User: The target is nitrate reductase from Cyanobacteriota, with this sequence: MDFFSRTNLKADSAKVKQIKTWLTETLSLDETVTISLNQLTCHEPGCPPIETAIVIMEEAPKQYKIHKSIAEIERTDIEQLIEQ

The starting nanobody, numbered sequentially along its chain, is: QVQLQESGGGLVQPGSSLRLSCAASGFTFDDSAMHWVRQAPGKGPEWVSIILPDGSKTNYATSVKGRFSISRDNPSKTLYLQMNSLRPEDSAVYYCARADDYDPGTGVYINSLDYRGQGTQVTVSS

Backbone model:
């Protein structure tokens, strides 16, 4: 069994667009910035919960973690990144 | 068929270096962003690093930034992870993974991994 989740990430491109919009607005990023969304899921009993690693590919690269699947990320989750 | 074969792990002391390799076949390696991910026993997987298809940009988890270096050799279809100043908390099985989706409308890579290799064990203990 893959330790990476095969999620419906591709089927929910509207959510991906929302997340990029929220990130660029919240972090004041150029809209041309390359972003990688990396959902990590453990399927073993007792494993930690699902998380999404958000990786921003700009000159001073940054990365963030949200303890949700990509599909469950909301604007408030993104806005909270600036408070950290 | 897509195949990823990791190698180069081992048992080393803290402060040691290791270089992991990932041999890729069955897909257009040059068109894929590539990742390293690791998983320690009893823990969920942890994203470690990304490199873009042409090697032009990289990024790292905070826990390894400054110590690990990702690189690729597209002619030989090989991904690398140079690991320096190893610590016991780096002990894990390391996997390479390809990014299997890119949304051109947003410029976002979505990491929905279709395949992963067998992994290579790294154990750092005094």
């Amino acid at each position: 069994m893959d330790f990476f989740s095969r999620t419906n990430l591709k089927a929910d491109s509207a959510k991906v667009k929302q997340i990029k919009t929220w990130l660029t607005e919240t972090l004041s990023l150029d809209e041309t910035v390359t972003i990688s969304l990396n959902q990590l899921t453990c399927h073993e009993p007792g494993c930690p919960p699902i998380e999404t690693a958000i990786v921003i590919m700009e000159e001073a690269p940054k990365q963030y973690k949200i303890h949700k699947s990509i599909a469950e990320i909301e604007r408030t989750d993104i806005e909270q990144l600036i408070e950290q | 068929q897509v195949q990823l074969q990791e190698s180069g792990g081992g048992l080393v002391q803290p402060g040691s270096s290791l270089r992991l390799s990932c041999a890729a076949s069955g897909f257009t390696f040059d068109d894929s962003a590539m990742h390293w991910v690791r998983q320690a026993p009893g823990k969920g997987p942890e994203w470690v690093s990304i490199i873009l298809p042409d090697g032009s940009k990289t990024n790292y988890a905070t826990s390894v930034k400054g110590r690990f270096s990702i690189s690729r050799d597209n002619p030989s279809k090989t991904l690398y992870l140079q690991m320096n100043s190893l610590r016991p908390e780096d002990s894990a099985v390391y996997y390479c993974a390809r990014a299997d989706d890119y949304d051109p409308g947003t410029g976002v890579y979505i990491n929905s991994l279709d395949y992963r290799g067998q992994g290579t064990q790294v154990t750092v203990s005094s």

Expert: All structures and outcomes discussed here are computed predictions, plausible but untested by experiment.

User: What does Asn59Val do in the binder's CDR2?

Expert: Asn59 lies against target Val55, Met57 and Pro61 and hydrogen-bonds to the backbone of Ile56 and Lys62. The mutant ranks about level with the starting design, which remains the parent. Valine keeps only the contacts with target Val55 and Pro61, so those hydrogen bonds seem to bring little net benefit.

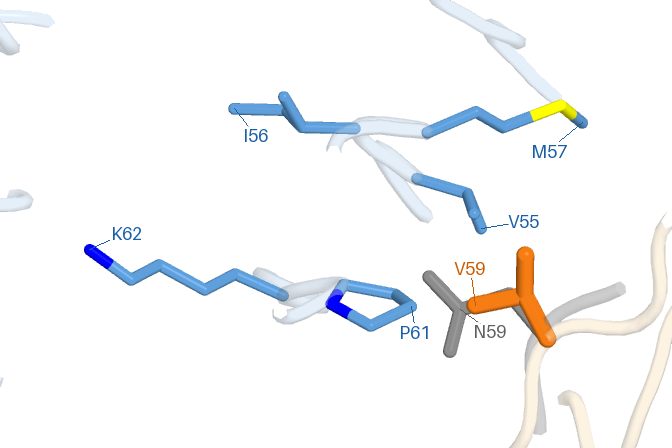
Asn59Val near target Val55, Met57 and Pro61, with the old side chain gray, the new one orange and target residues blue. The close-ups each come from a single predicted structure, whose polar contacts are dashed; the description keeps to bonds found in a majority of the models.

User: What about Gly107Glu in CDR3?

Expert: The glycine only grazes target Lys20, Val33, Thr34 and Ile35. Predicted affinity is essentially unchanged, and the parent stays. Glutamate rests against target Thr32 and its backbone hydrogen-bonds to that of Ile35, but the cost of drawing a carboxylate partly out of water may cancel the gain.

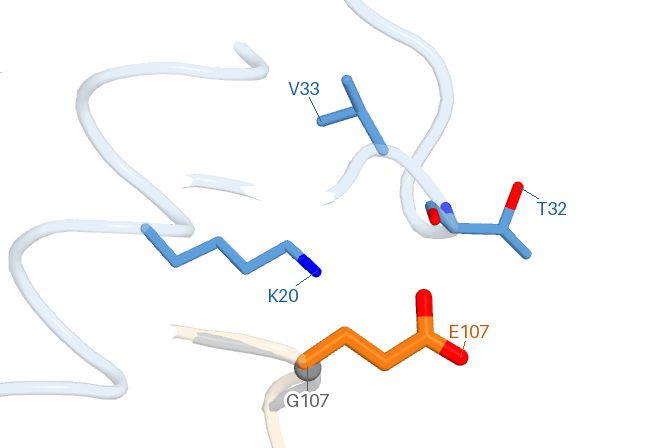
Gly107Glu beside target Lys20, Thr32 and Val33.

User: How does Lys57Tyr + Val108Trp fare?

Expert: Lys57 in CDR2 touches target Met57 and hydrogen-bonds to its backbone, while Val108 in CDR3 nestles among target Val16, Lys20, Ile35 and Leu37. This mutant is predicted to bind more weakly. Tyrosine keeps the methionine contact without the hydrogen bond, and tryptophan reaches target Leu23 but leaves Val16 and Leu37. The indole may be too bulky for that hollow, though either substitution could be responsible.

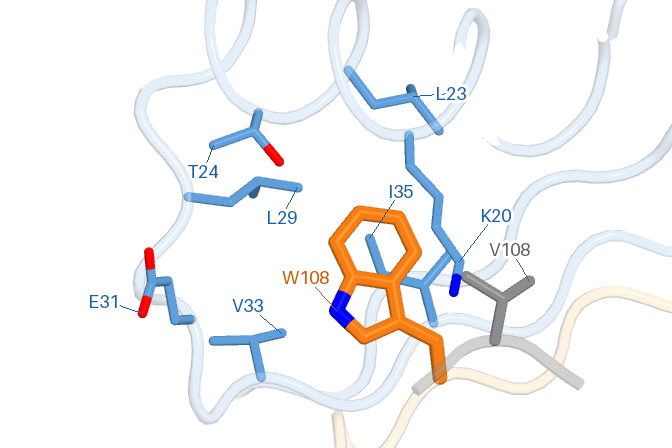
Val108Trp among target Lys20, Leu23, Val33 and Ile35.

User: And Ile50Gln + Tyr109Ser?

Expert: Ile50 in CDR2 leans on target Met57. Tyr109 in CDR3 covers target Thr34 and Ser36, and its backbone pairs with Ile35 and Leu37 like a neighboring sheet strand. The mutant ranks lower. No reliable bound arrangement emerges, so its contacts are unknown. Losing nonpolar surface in two loops at once is a plausible cause.

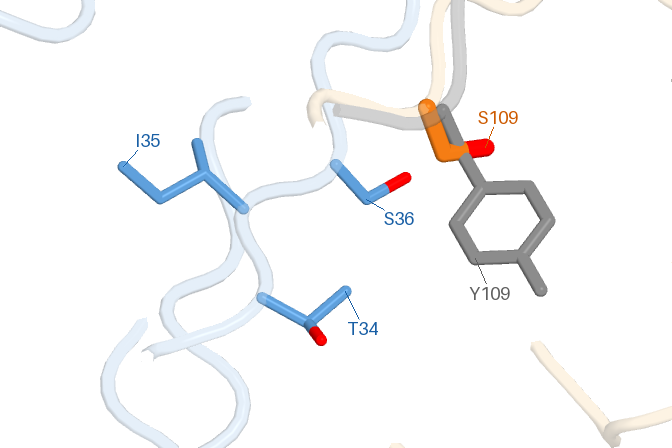
Tyr109Ser with target Thr34, Ile35 and Ser36.

User: What happens with Asn59Ile + Thr106Trp?

Expert: Binder Asn59 hydrogen-bonds to the target backbone beside Met57. Thr106 in CDR3 touches target Lys17, with a backbone hydrogen bond to Lys20. Predicted binding is weaker. Tryptophan preserves the threonine's contacts, while isoleucine keeps the asparagine's packing without its hydrogen bonds. The binder also shifts, so its Ile50, Thr62 and Val108 lose target Met57, Gln63 and Ile35, respectively. Added bulk may force that shift, but neither substitution can be singled out.

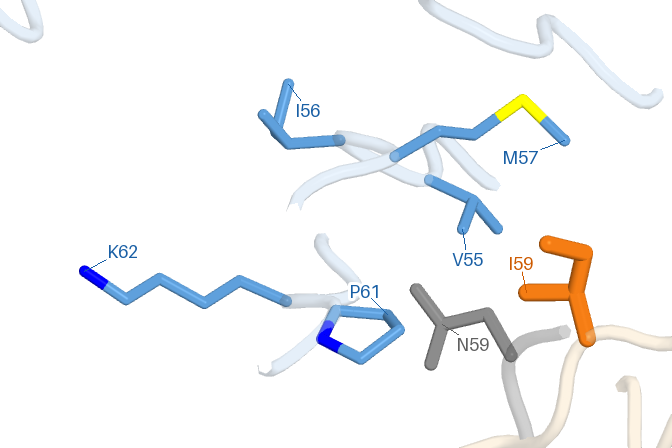
Asn59Ile near target Val55, Met57 and Pro61.

User: Does Asp100Glu change anything?

Expert: Asp100 in CDR3 forms a salt bridge with target Lys10. Predicted affinity stays about the same, and the substitution is not kept. Glutamate finds no lasting partner, and a few contacts elsewhere lapse. The salt bridge therefore looks dispensable, as solvent-exposed ion pairs often are.

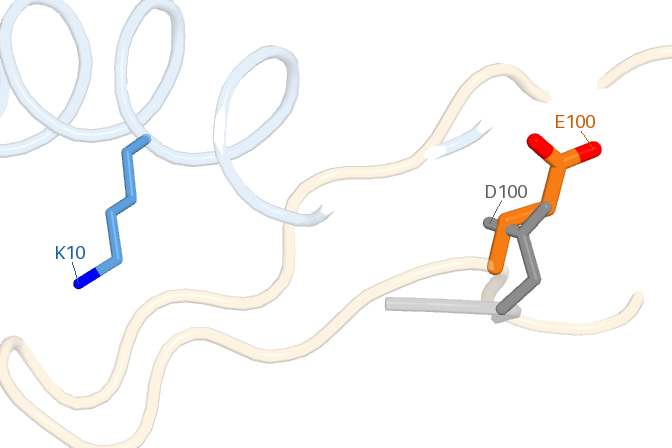
Asp100Glu and target Lys10.

User: What about Gly105Asp?

Expert: This CDR3 glycine has no persistent contact with the target. The mutant ranks alongside the parent, which is retained. Aspartate makes no stable contact either, so its charge probably just faces water.

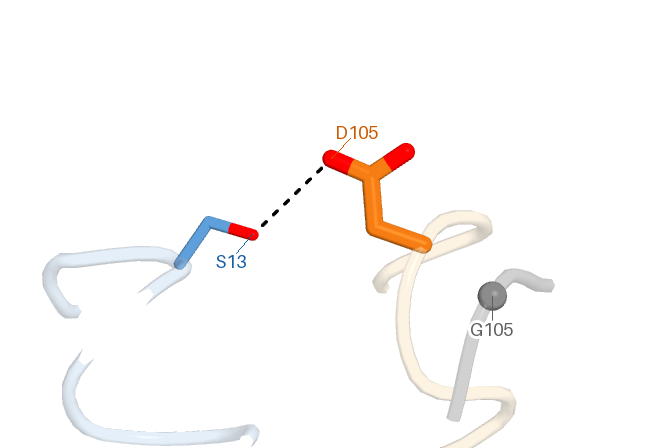
Gly105Asp with target Ser13.

User: How does Thr106Ser + Leu113Pro compare?

Expert: In CDR3, Thr106 meets target Lys17 and Lys20, whereas Leu113 has no regular partner. There is no appreciable change in predicted binding, so neither substitution is carried forward. Serine keeps the backbone hydrogen bond to target Lys20 but loses Lys17, and proline just brushes target Phe4 and Gln39. The threonine's methyl group appears to matter little.

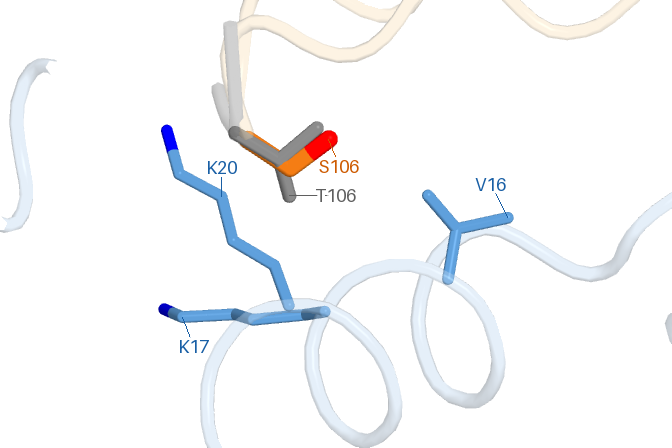
Thr106Ser beside target Val16, Lys17 and Lys20.

User: And Ile110Val?

Expert: Ile110 in CDR3 sits against Val16 on a target helix. The mutant is predicted to bind about as tightly as the parent, which stays. Valine reaches the same residue, suggesting that the shorter branched side chain is enough.

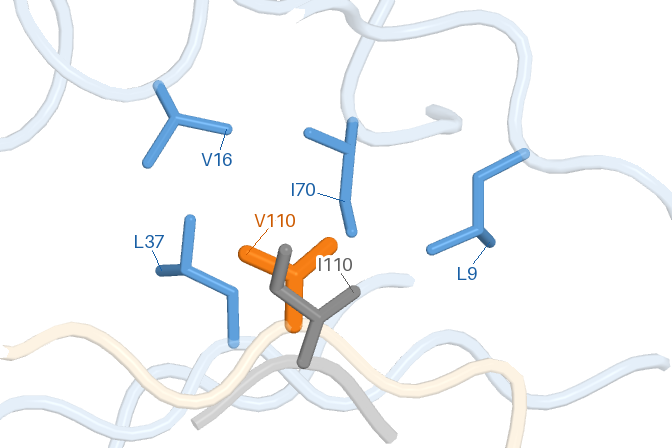
Ile110Val among target Leu9, Val16, Leu37 and Ile70.

User: What does Gly107Arg do?

Expert: Binder Gly107 makes only glancing contact with target Lys20 and Val33 through Ile35. Predicted affinity increases, and this mutant becomes the parent. Arginine lies against target Thr32 and pairs its backbone with Ile35, while binder Lys57 loosens from target Met57. Glutamate makes the same new contacts without benefit, so they do not explain the gain. Arginine's positive charge or longer reach may be what counts.

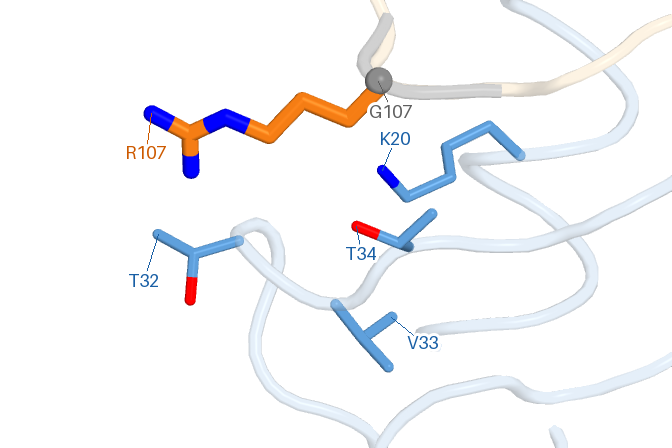
Gly107Arg beside target Lys20, Thr32, Val33 and Thr34.

User: On that parent, what is the effect of Asn59Leu?

Expert: Here binder Asn59 contacts target Val55, Met57 and Pro61 and hydrogen-bonds to the Ile56 backbone. The ranking hardly moves, so asparagine stays. Leucine touches only target Met57 and Pro61, and binder Pro45 and Leu52 each lose a contact. As with valine, the position seems able to do without its polar group.

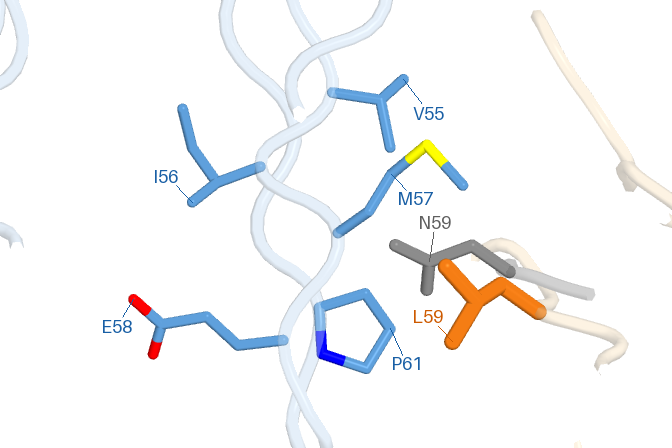
Asn59Leu near target Val55, Ile56, Met57 and Pro61.

User: What about Ile110Val + Ser112Tyr?

Expert: Both lie in CDR3, where Ile110 touches target Val16 and Ser112 scarcely reaches target Gln39. The mutant is predicted to bind more tightly, and both substitutions pass into the parent. Valine holds the same contact. Tyrosine fits against target Lys10, Gln39 and Ile70 and hydrogen-bonds to the Ala11 backbone. Since Ile110Val alone is neutral in the earlier parent, tyrosine probably supplies the gain, its ring filling space that serine leaves empty and carrying a hydroxyl out to the target backbone.

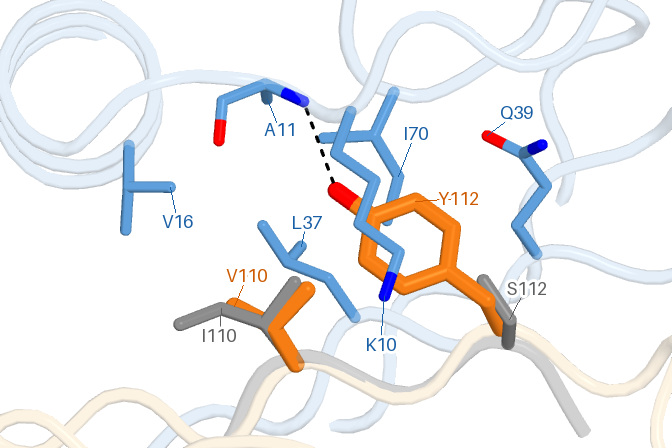
Ile110Val + Ser112Tyr with target Lys10, Ala11, Val16, Gln39 and Ile70.

User: How does Tyr109Met + Leu113Gln fare?

Expert: Binder Tyr109 lies over target Thr34 and Ser36. In this parent, binder Leu113 touches target Leu40 and pairs its backbone with Gln39. Predicted binding is much the same, and the parent stands. Methionine loses target Thr34 but keeps Ser36 and the backbone bonds to Ile35 and Leu37. Glutamine keeps the Leu40 contact without the backbone bond. Elsewhere, binder Asp114 gains a salt bridge to target Lys10, and binder Arg116 stops resting on target His43. These changes may offset one another, and a ring at binder position 109 seems unnecessary.

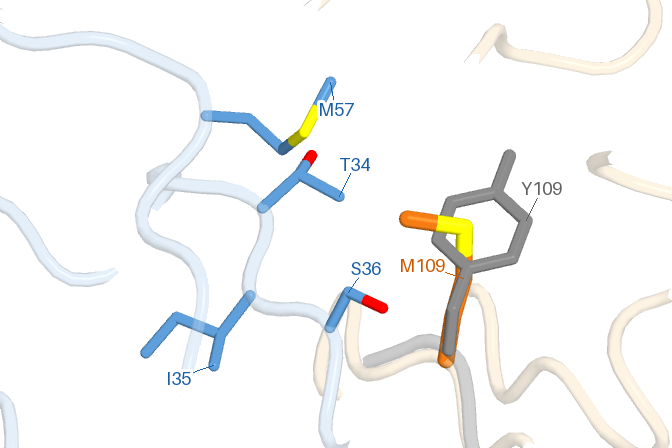
Tyr109Met with target Thr34, Ile35, Ser36 and Met57.

User: And Lys57Leu + Asn111Ser?

Expert: Lys57 in CDR2 now only skims target Met57, and Asn111 in CDR3 pairs its backbone with target Leu37 and Gln39. Predicted binding is stronger, making this the new parent. Leucine settles against target Met57, and serine retains both backbone bonds. A nonpolar side chain should suit methionine, and a smaller one may sit more easily along the target strand, but the two effects cannot be separated.

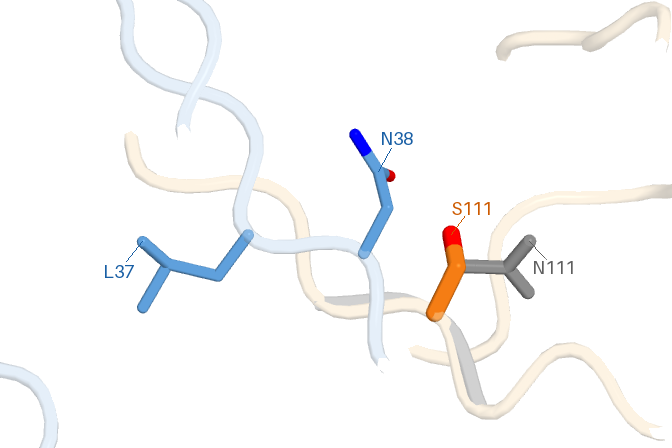
Asn111Ser beside target Leu37 and Asn38.

User: What happens with Tyr112Gln?

Expert: Binder Tyr112 contacts target Lys10, Gln39 and Ile70 and hydrogen-bonds to the Ala11 backbone. Predicted affinity decreases, so tyrosine stays. Glutamine makes only faint contact with target Ser5, Leu9 and Gln39. Although it can form hydrogen bonds, it apparently lacks the reach and broad, rigid surface that this site favors.

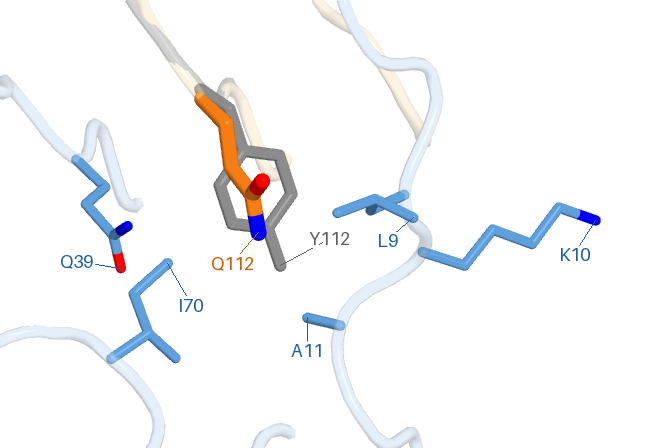
Tyr112Gln among target Leu9, Lys10, Ala11, Gln39 and Ile70.

User: What about Leu52Val + Tyr112Arg?

Expert: Leu52 in CDR2 rests on target Met57, while binder Tyr112 spans target Lys10, Ala11, Gln39 and Ile70. This mutant ranks lower than the parent. Valine hardly reaches the methionine, and arginine retains only target Gln39. Binder Leu57 picks up target Thr34 and Glu58, but binder His35 loses its hydrogen bond to target Asn38. Losing tyrosine probably hurts, as it does with glutamine, and the shorter valine may add to the cost.

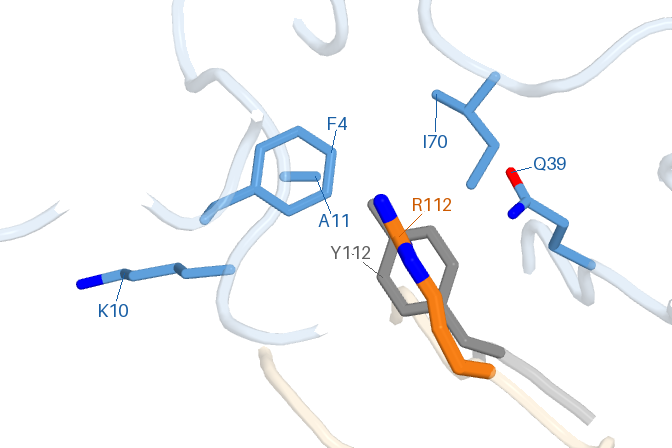
Tyr112Arg among target Phe4, Lys10, Ala11, Gln39 and Ile70.

User: Which design is best overall?

Expert: The one carrying Lys57Leu + Gly107Arg + Ile110Val + Asn111Ser + Ser112Tyr ranks far higher than the start, and its interface is predicted with confidence. Its sequence is: QVQLQESGGGLVQPGSSLRLSCAASGFTFDDSAMHWVRQAPGKGPEWVSIILPDGSLTNYATSVKGRFSISRDNPSKTLYLQMNSLRPEDSAVYYCARADDYDPGTRVYVSYLDYRGQGTQVTVSS

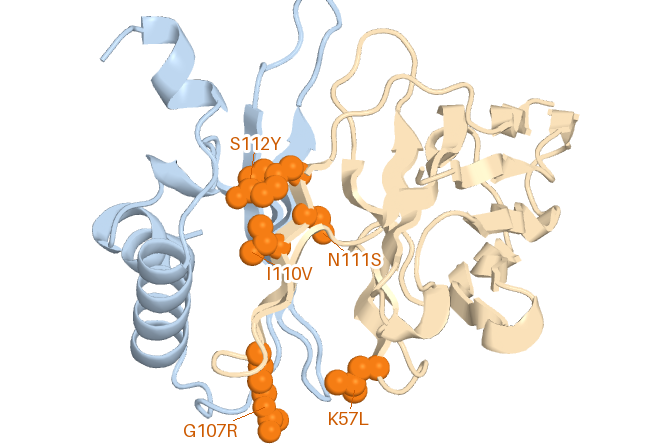
The whole final complex, with the target pale blue, the binder pale orange and side chains that differ from the start as orange spheres.

User: What does this target want from a binder?

Expert: The predictions favor a CDR3 that runs along the target strand, with the backbone of binder positions 107, 109, 111 and 113 bonding to target Ile35, Leu37 and Gln39. The clearest side-chain preferences are tyrosine at 112, reaching target Lys10, Ala11, Gln39 and Ile70, and arginine at 107, beside target Thr32. Compact nonpolar residues at binder positions 108 and 110 suit the surface around target Val16.

In CDR2, the best design surrounds target Met57 with the nonpolar Ile50, Leu52 and Leu57, while the binder's framework Pro45 and Trp47 cover the area around target Leu40. Binder positions 59, 100 and 105 tolerate the single substitutions tried.

The predictions argue most directly against replacing binder Tyr112. Tryptophan at 106 or 108, isoleucine at 59, tyrosine at 57, valine at 52, glutamine at 50 and serine at 109 also call for caution, though each appears only in a lower-ranking double mutant, where its own share is uncertain.